Client: My target is a PWWP domain-containing protein from Percomorphaceae: LQKSSRMPRKAEDRLKAGDLVFAKMKGFPYWPARVCKSEAGYKKRVPVFFFGTHQIGHLPPRNIVPYTGNKLKYGGGTFFKGFAEGMWEIQNSPGVG

My starting antibody Fv is: VH: QVQLQESGPGLVKPSETLSLTCTVSGFSISFNLLHWVRQAPGKGLEWLGVINYIGKTIYNTPFTSRLTISVDTSKNQFSLKLSSVTAADTAVYYCARLNTLPPPHWGQGTLVTVSS VL: EIVLTQSPDFQSVTPKEKVTITCRASQSVDSYLHWYQQKPDQSPKLLIKHASELASGIPSRFSGSGSGTDFTLTINSLEAEDAATYYCQQDKSSPDTFGQGTKLEIK

Where do they meet?

Consultant: The target site runs from a helical stretch at K71 to Y74, through a glycine-rich loop bearing F79 and K81, to a helix carrying A84, E85, M87, W88 and E89. All structures and binding effects here are computed predictions, not measurements. Numbering is sequential along each chain, and residues without a heavy-chain or light-chain label belong to the target.

Client: Heavy-chain F31 nestles among K71, L72, G75 and M87, heavy-chain Y53 rests on G76, and light-chain Y32 lies against K81. Is it true that heavy-chain F31L+Y53Q with light-chain Y32T would leave binding unaffected?

Consultant: No, predicted binding would drop sharply, and the mutant cannot be placed reliably on the target. Removing three aromatic rings probably costs packing, though no single replacement can be blamed. The starting design remains the parent, the one we build on.

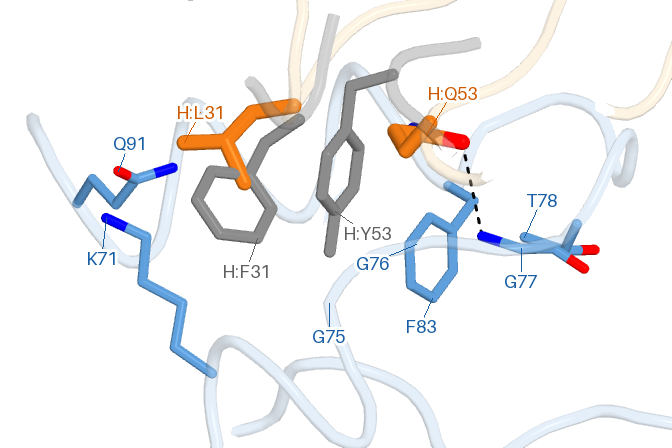
Heavy-chain F31L+Y53Q near K71, G75 and G76, with old side chains gray, new ones orange and target residues blue. In every panel, a dashed line is a polar contact in that particular model; the text counts only contacts that most of the models share.

Client: Heavy-chain N32 has no consistent target contact. True or false: with heavy-chain N32Q, the antibody no longer binds as well as the parent.

Consultant: False; it is predicted to bind about as well. The longer amide grazes W88, and heavy-chain N99 gains contact with E85, but these additions apparently count for little. The parent stays.

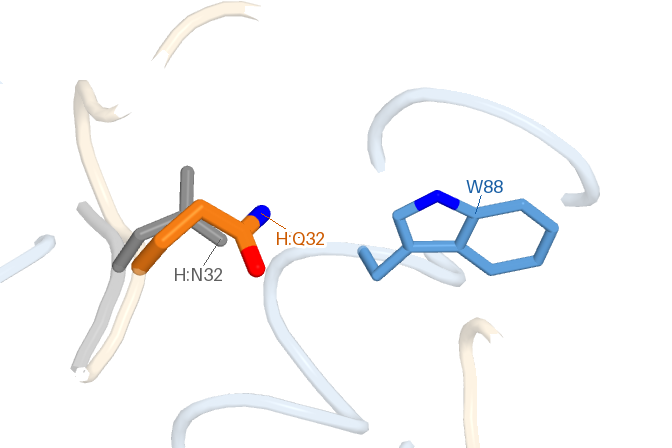
Heavy-chain N32Q beside target W88.

Client: Heavy-chain I54 sits against G77. Predict the direction in which heavy-chain I54R shifts affinity.

Consultant: Downward; modelled affinity drops, so we keep the parent. No dependable binding arrangement emerges. In this parent, a long, charged side chain may settle against the glycine loop less readily than compact isoleucine.

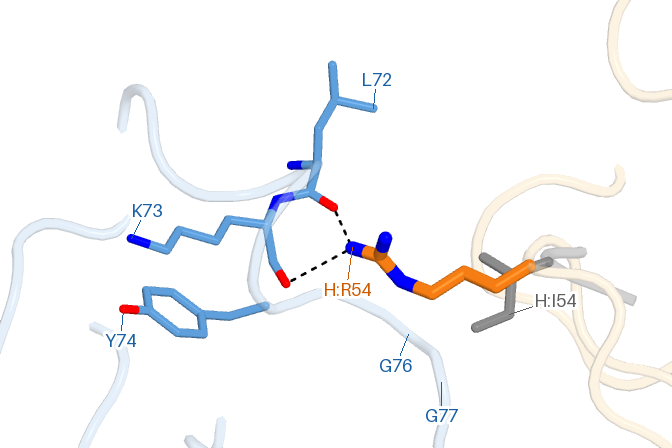
Heavy-chain I54R with target K73, G76 and G77.

Client: Heavy-chain T57 grazes F79, heavy-chain P102 rests on W88, and light-chain K92 brushes K81. Does heavy-chain T57M+P102I with light-chain K92W leave binding unchanged?

Consultant: No, computed binding goes down steeply, and none is kept. The antibody's placement becomes uncertain. Disturbing the proline against the tryptophan is one possible cause, but added bulk at either other position could also matter.

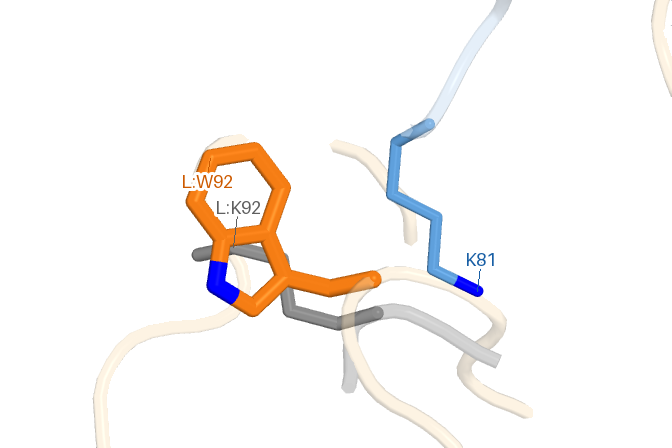
Light-chain K92W beside target K81.

Client: What about light-chain K92E alone, replacing that lysine at the edge of K81: good idea or bad idea for binding?

Consultant: Neither, really. Predicted binding holds steady, and the parent stays. The glutamate lies against K81 and forms a salt bridge, but light-chain D91 loses its own bridge to that lysine. One charge pair seems simply to replace another.

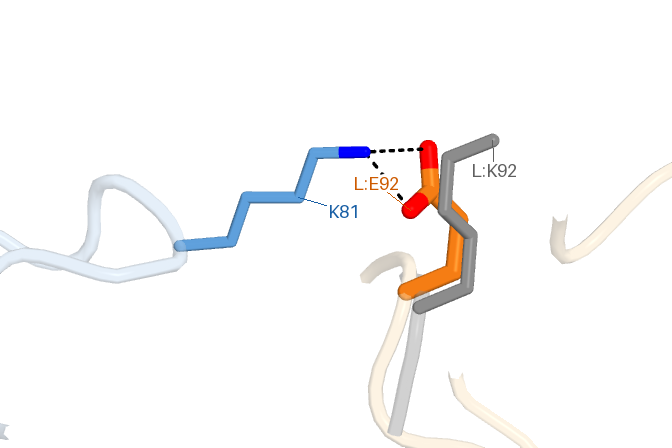
Light-chain K92E beside target K81.

Client: Heavy-chain V50 contacts F79. Is it true that heavy-chain V50F would leave binding unaffected?

Consultant: No, binding is predicted to fall a long way, so valine stays. There is no trustworthy model of this complex. F79 is already surrounded by heavy-chain L33, V50, N52, K56 and I58, and an added ring probably takes up the space it needs.

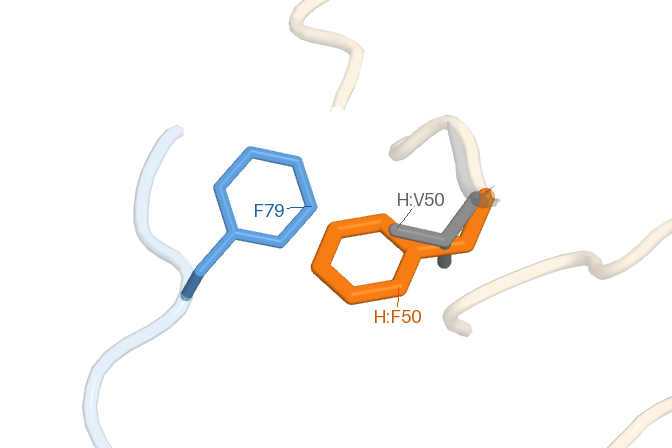
Heavy-chain V50F laid onto the parent's pose, with target F79.

Client: Heavy-chain N99 lightly contacts A84 and E85. True or false: with heavy-chain N99D, the antibody no longer binds as well as the parent.

Consultant: True, it is expected to bind less well, and we set it aside. Its position on the target is unresolved. Aspartate is nearly the same shape as asparagine, so its negative charge near E85 is the likely problem.

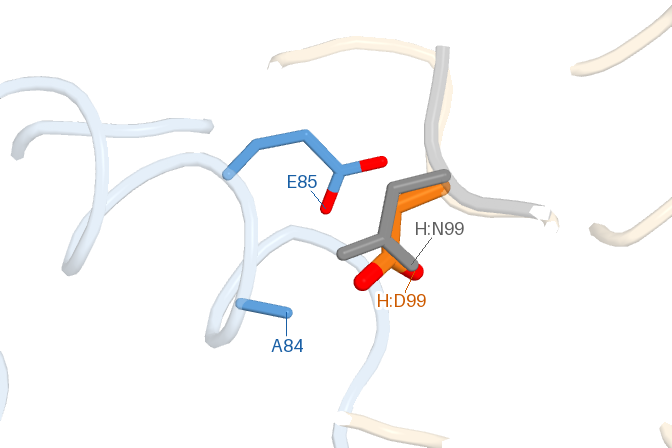
Heavy-chain N99D with target A84 and E85.

Client: Light-chain D91 holds K81 through a salt bridge and a backbone hydrogen bond. Which way does light-chain D91L shift affinity?

Consultant: Neither way; predicted affinity is about the same, and the parent stays. The bridge goes, but the backbone bond survives, and heavy-chain T100 gains hydrogen bonds to E85. Either those compensate or the bridge contributes little.

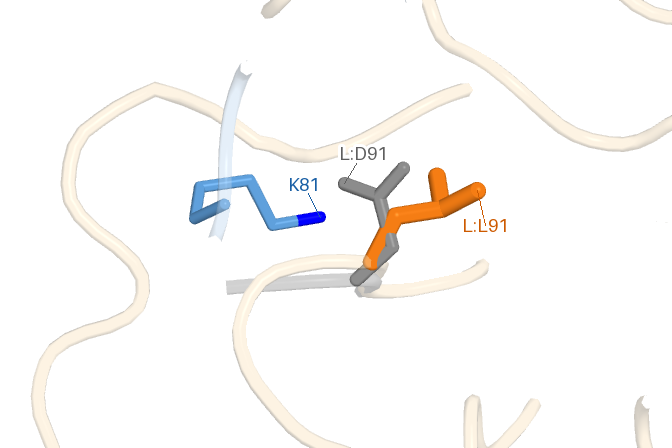
Light-chain D91L beside target K81.

Client: Heavy-chain N52 lies against F79. Does heavy-chain N52R leave binding unchanged?

Consultant: No, modelled binding goes down, so asparagine stays. The mutant has no clear docking position. As with phenylalanine at heavy-chain position 50, a larger side chain may crowd the pocket around F79.

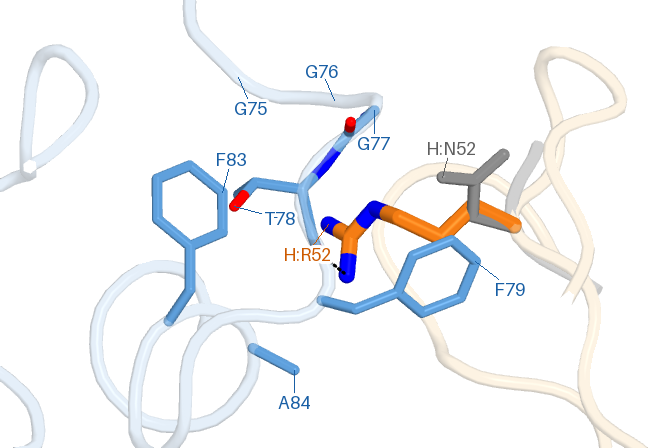
Heavy-chain N52R with target G77, T78 and F79.

Client: Heavy-chain Y53S, replacing the ring that rests on G76: good idea or bad idea?

Consultant: Good idea, predicted affinity rises, and this mutant becomes the parent. Serine only skims G76, so added contact does not explain the gain. Perhaps a small side chain lets the antibody sit more comfortably against the glycine loop.

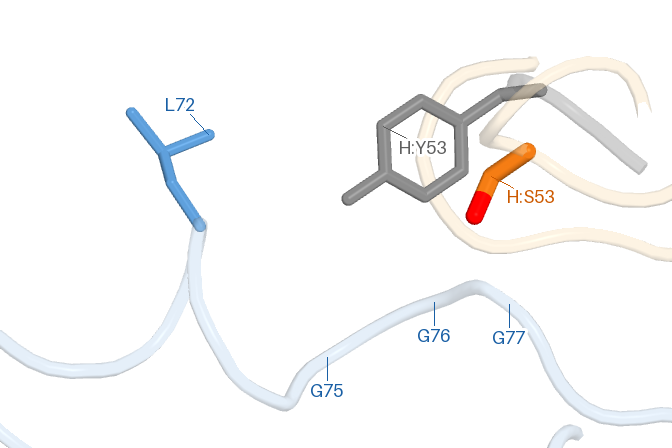
Heavy-chain Y53S with target L72, G75, G76 and G77.

Client: In this parent, heavy-chain L101 touches E85, W88 and E89. Is it true that heavy-chain L101I would leave binding unaffected?

Consultant: No, computed binding would drop, so leucine stays. Isoleucine keeps E85 and W88 but loses E89. It branches closer to the backbone, which probably makes it a poorer fit along this helix despite its equal size.

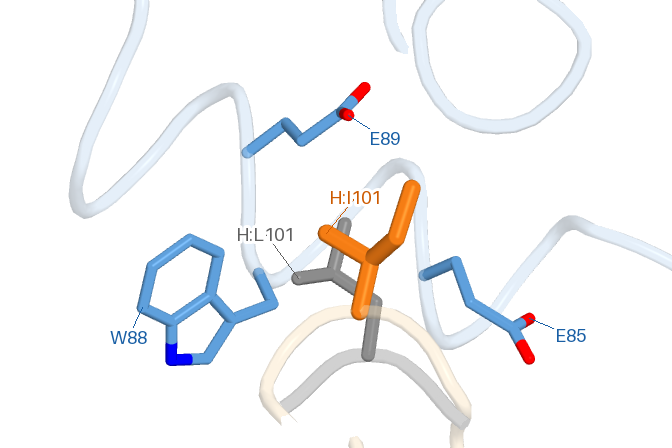
Heavy-chain L101I with target E85, W88 and E89.

Client: Heavy-chain N99 now leans on E85. True or false: with heavy-chain N99Q, the antibody no longer binds as well as the parent.

Consultant: False; it is predicted to bind better, and the replacement joins heavy-chain Y53S in the new parent. Glutamine settles against A84 instead. Its extra methylene plausibly gives it the reach, while its neutral amide avoids the charge that aspartate brings near E85.

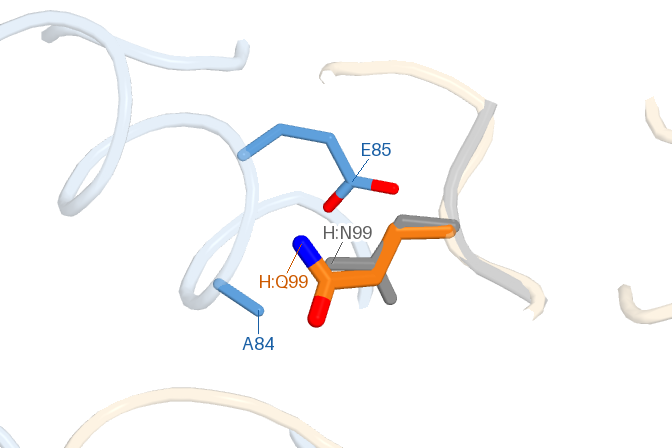
Heavy-chain N99Q with target A84 and E85.

Client: Heavy-chain N32 still lacks a steady partner, heavy-chain I54 meets G77, and heavy-chain L101 spans E85, W88 and E89. Predict how heavy-chain N32Q+I54R+L101I shifts affinity.

Consultant: Downward; expected affinity drops greatly, and the parent stays. The antibody shifts on the target. The glutamine brushes E85, while the arginine hydrogen-bonds to the G52 backbone, contacts H54 and forms a salt bridge with E85. The isoleucine moves to G77, T78 and F79. These new contacts apparently cannot make up for the original fit against the helix.

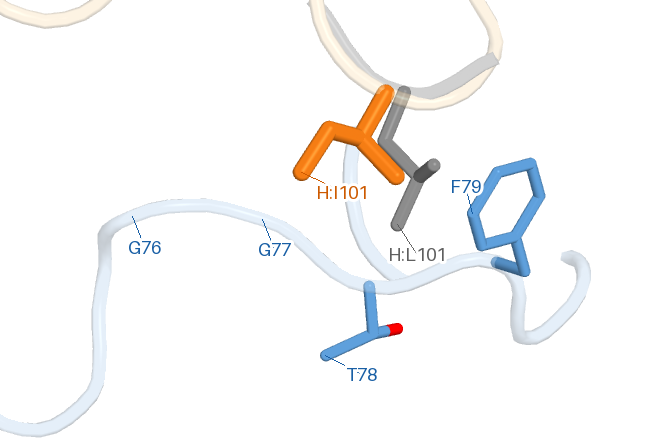
Heavy-chain L101I near target G77, T78 and F79, with the parent laid onto the mutant's pose.

Client: Heavy-chain P102 rests on W88. Does heavy-chain P102F leave binding unchanged?

Consultant: No, predicted binding goes down heavily, so proline stays. No convincing complex emerges. Proline both restrains a loop and offers a compact ring to an aromatic face, and the larger phenylalanine probably cannot reproduce that combination.

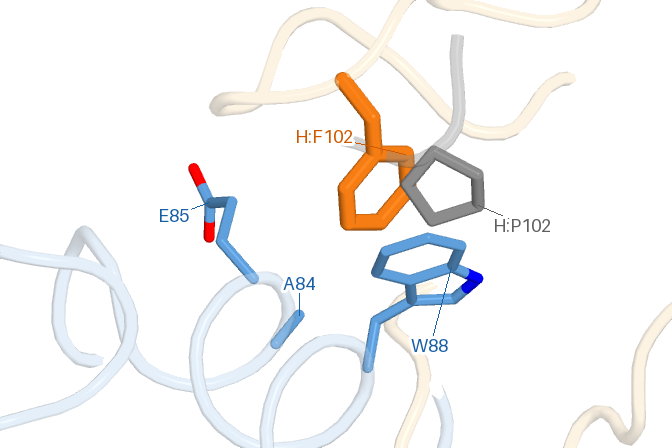
Heavy-chain P102F with target A84, E85 and W88.

Client: Heavy-chain S30 and light-chain P95 make no lasting target contact, while heavy-chain I54 sits on G77. Heavy-chain S30L+I54R with light-chain P95L: good idea or bad idea?

Consultant: Good idea, modelled affinity rises, and all three enter the parent. Heavy-chain L30 skims L72, G75 and G76. Heavy-chain R54 keeps the G77 contact and hydrogen-bonds to the K73 backbone, while light-chain L95 has no steady partner on the target. Elsewhere, heavy-chain N52 gains a hydrogen bond to the G77 backbone, and heavy-chain L33 loses A84.

The backbone bonds may help, since glycine-rich stretches leave the main chain accessible. But the arginine alone fares worse in the starting design, so its effect likely depends on its surroundings, and no one replacement earns the credit.

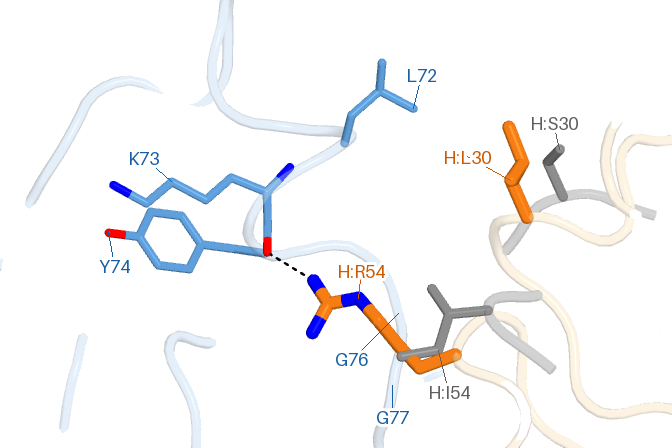
Heavy-chain S30L+I54R with target L72, K73, G76 and G77.

Client: Neither heavy-chain N32 nor light-chain D96 consistently reaches the target, and heavy-chain L101 still spans E85, W88 and E89. Is it true that heavy-chain N32Q+L101I with light-chain D96Y would leave binding unaffected?

Consultant: No, predicted binding would drop sharply, and the parent stays. The antibody docks differently, with the glutamine making a backbone hydrogen bond to E85 and the isoleucine landing on G77, T78 and F79. The tyrosine finds no stable contact. Losing the leucine's fit may contribute again, though this mutant does not isolate it.

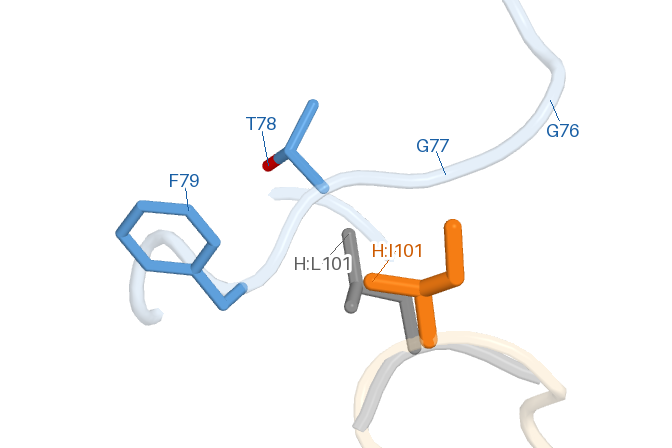
Heavy-chain L101I near target G76 to F79, with the parent laid onto the mutant's pose.

Client: Back to the proline against W88. True or false: with heavy-chain P102V, the antibody no longer binds as well as the parent.

Consultant: True, it is predicted to bind far less well, and the replacement is dropped. Its placement is again unreliable. Valine is hydrophobic and close to proline in size, which suggests that the ring shape or backbone restraint is what matters.

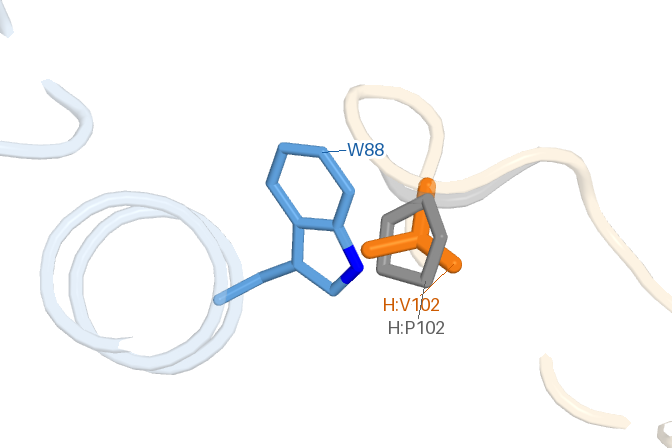
Heavy-chain P102V beside target W88.

Client: Which design comes out best overall?

Consultant: The one carrying heavy-chain S30L+Y53S+I54R+N99Q and light-chain P95L. It is predicted to bind far better than the starting antibody, and its interface is modelled with confidence.

Its sequence is: VH: QVQLQESGPGLVKPSETLSLTCTVSGFSILFNLLHWVRQAPGKGLEWLGVINSRGKTIYNTPFTSRLTISVDTSKNQFSLKLSSVTAADTAVYYCARLQTLPPPHWGQGTLVTVSS VL: EIVLTQSPDFQSVTPKEKVTITCRASQSVDSYLHWYQQKPDQSPKLLIKHASELASGIPSRFSGSGSGTDFTLTINSLEAEDAATYYCQQDKSSLDTFGQGTKLEIK

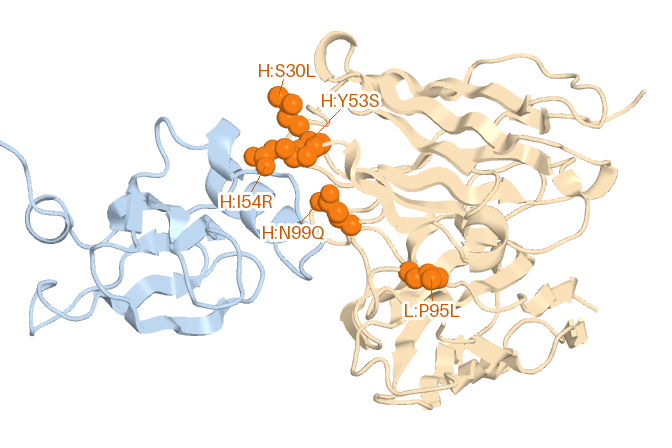
The whole final complex, with the target pale blue, the antibody pale orange and side chains that differ from the start as orange spheres.

Client: So what does this target want from a binder?

Consultant: The predictions favor a snug pocket for F79, built from heavy-chain L33, V50, N52, K56 and I58. Along the helix, they favor heavy-chain L101 across E85, W88 and E89, heavy-chain P102 against W88, and neutral heavy-chain Q99 reaching A84. Heavy-chain F31 supplies an aromatic ring among K71, L72, G75 and M87, though it is never replaced alone.

By the glycine loop, they favor a small serine at heavy-chain position 53. Heavy-chain R54 can bond to the target backbone, but appears in an improved design only alongside heavy-chain L30 and light-chain L95. Around K81, light-chain Y32 provides packing and light-chain position 91 a backbone hydrogen bond, while the salt bridge looks replaceable.

The predictions argue against bulkier side chains at heavy-chain positions 50 and 52, negative charge at heavy-chain position 99, isoleucine at heavy-chain position 101, and giving up the proline that meets W88.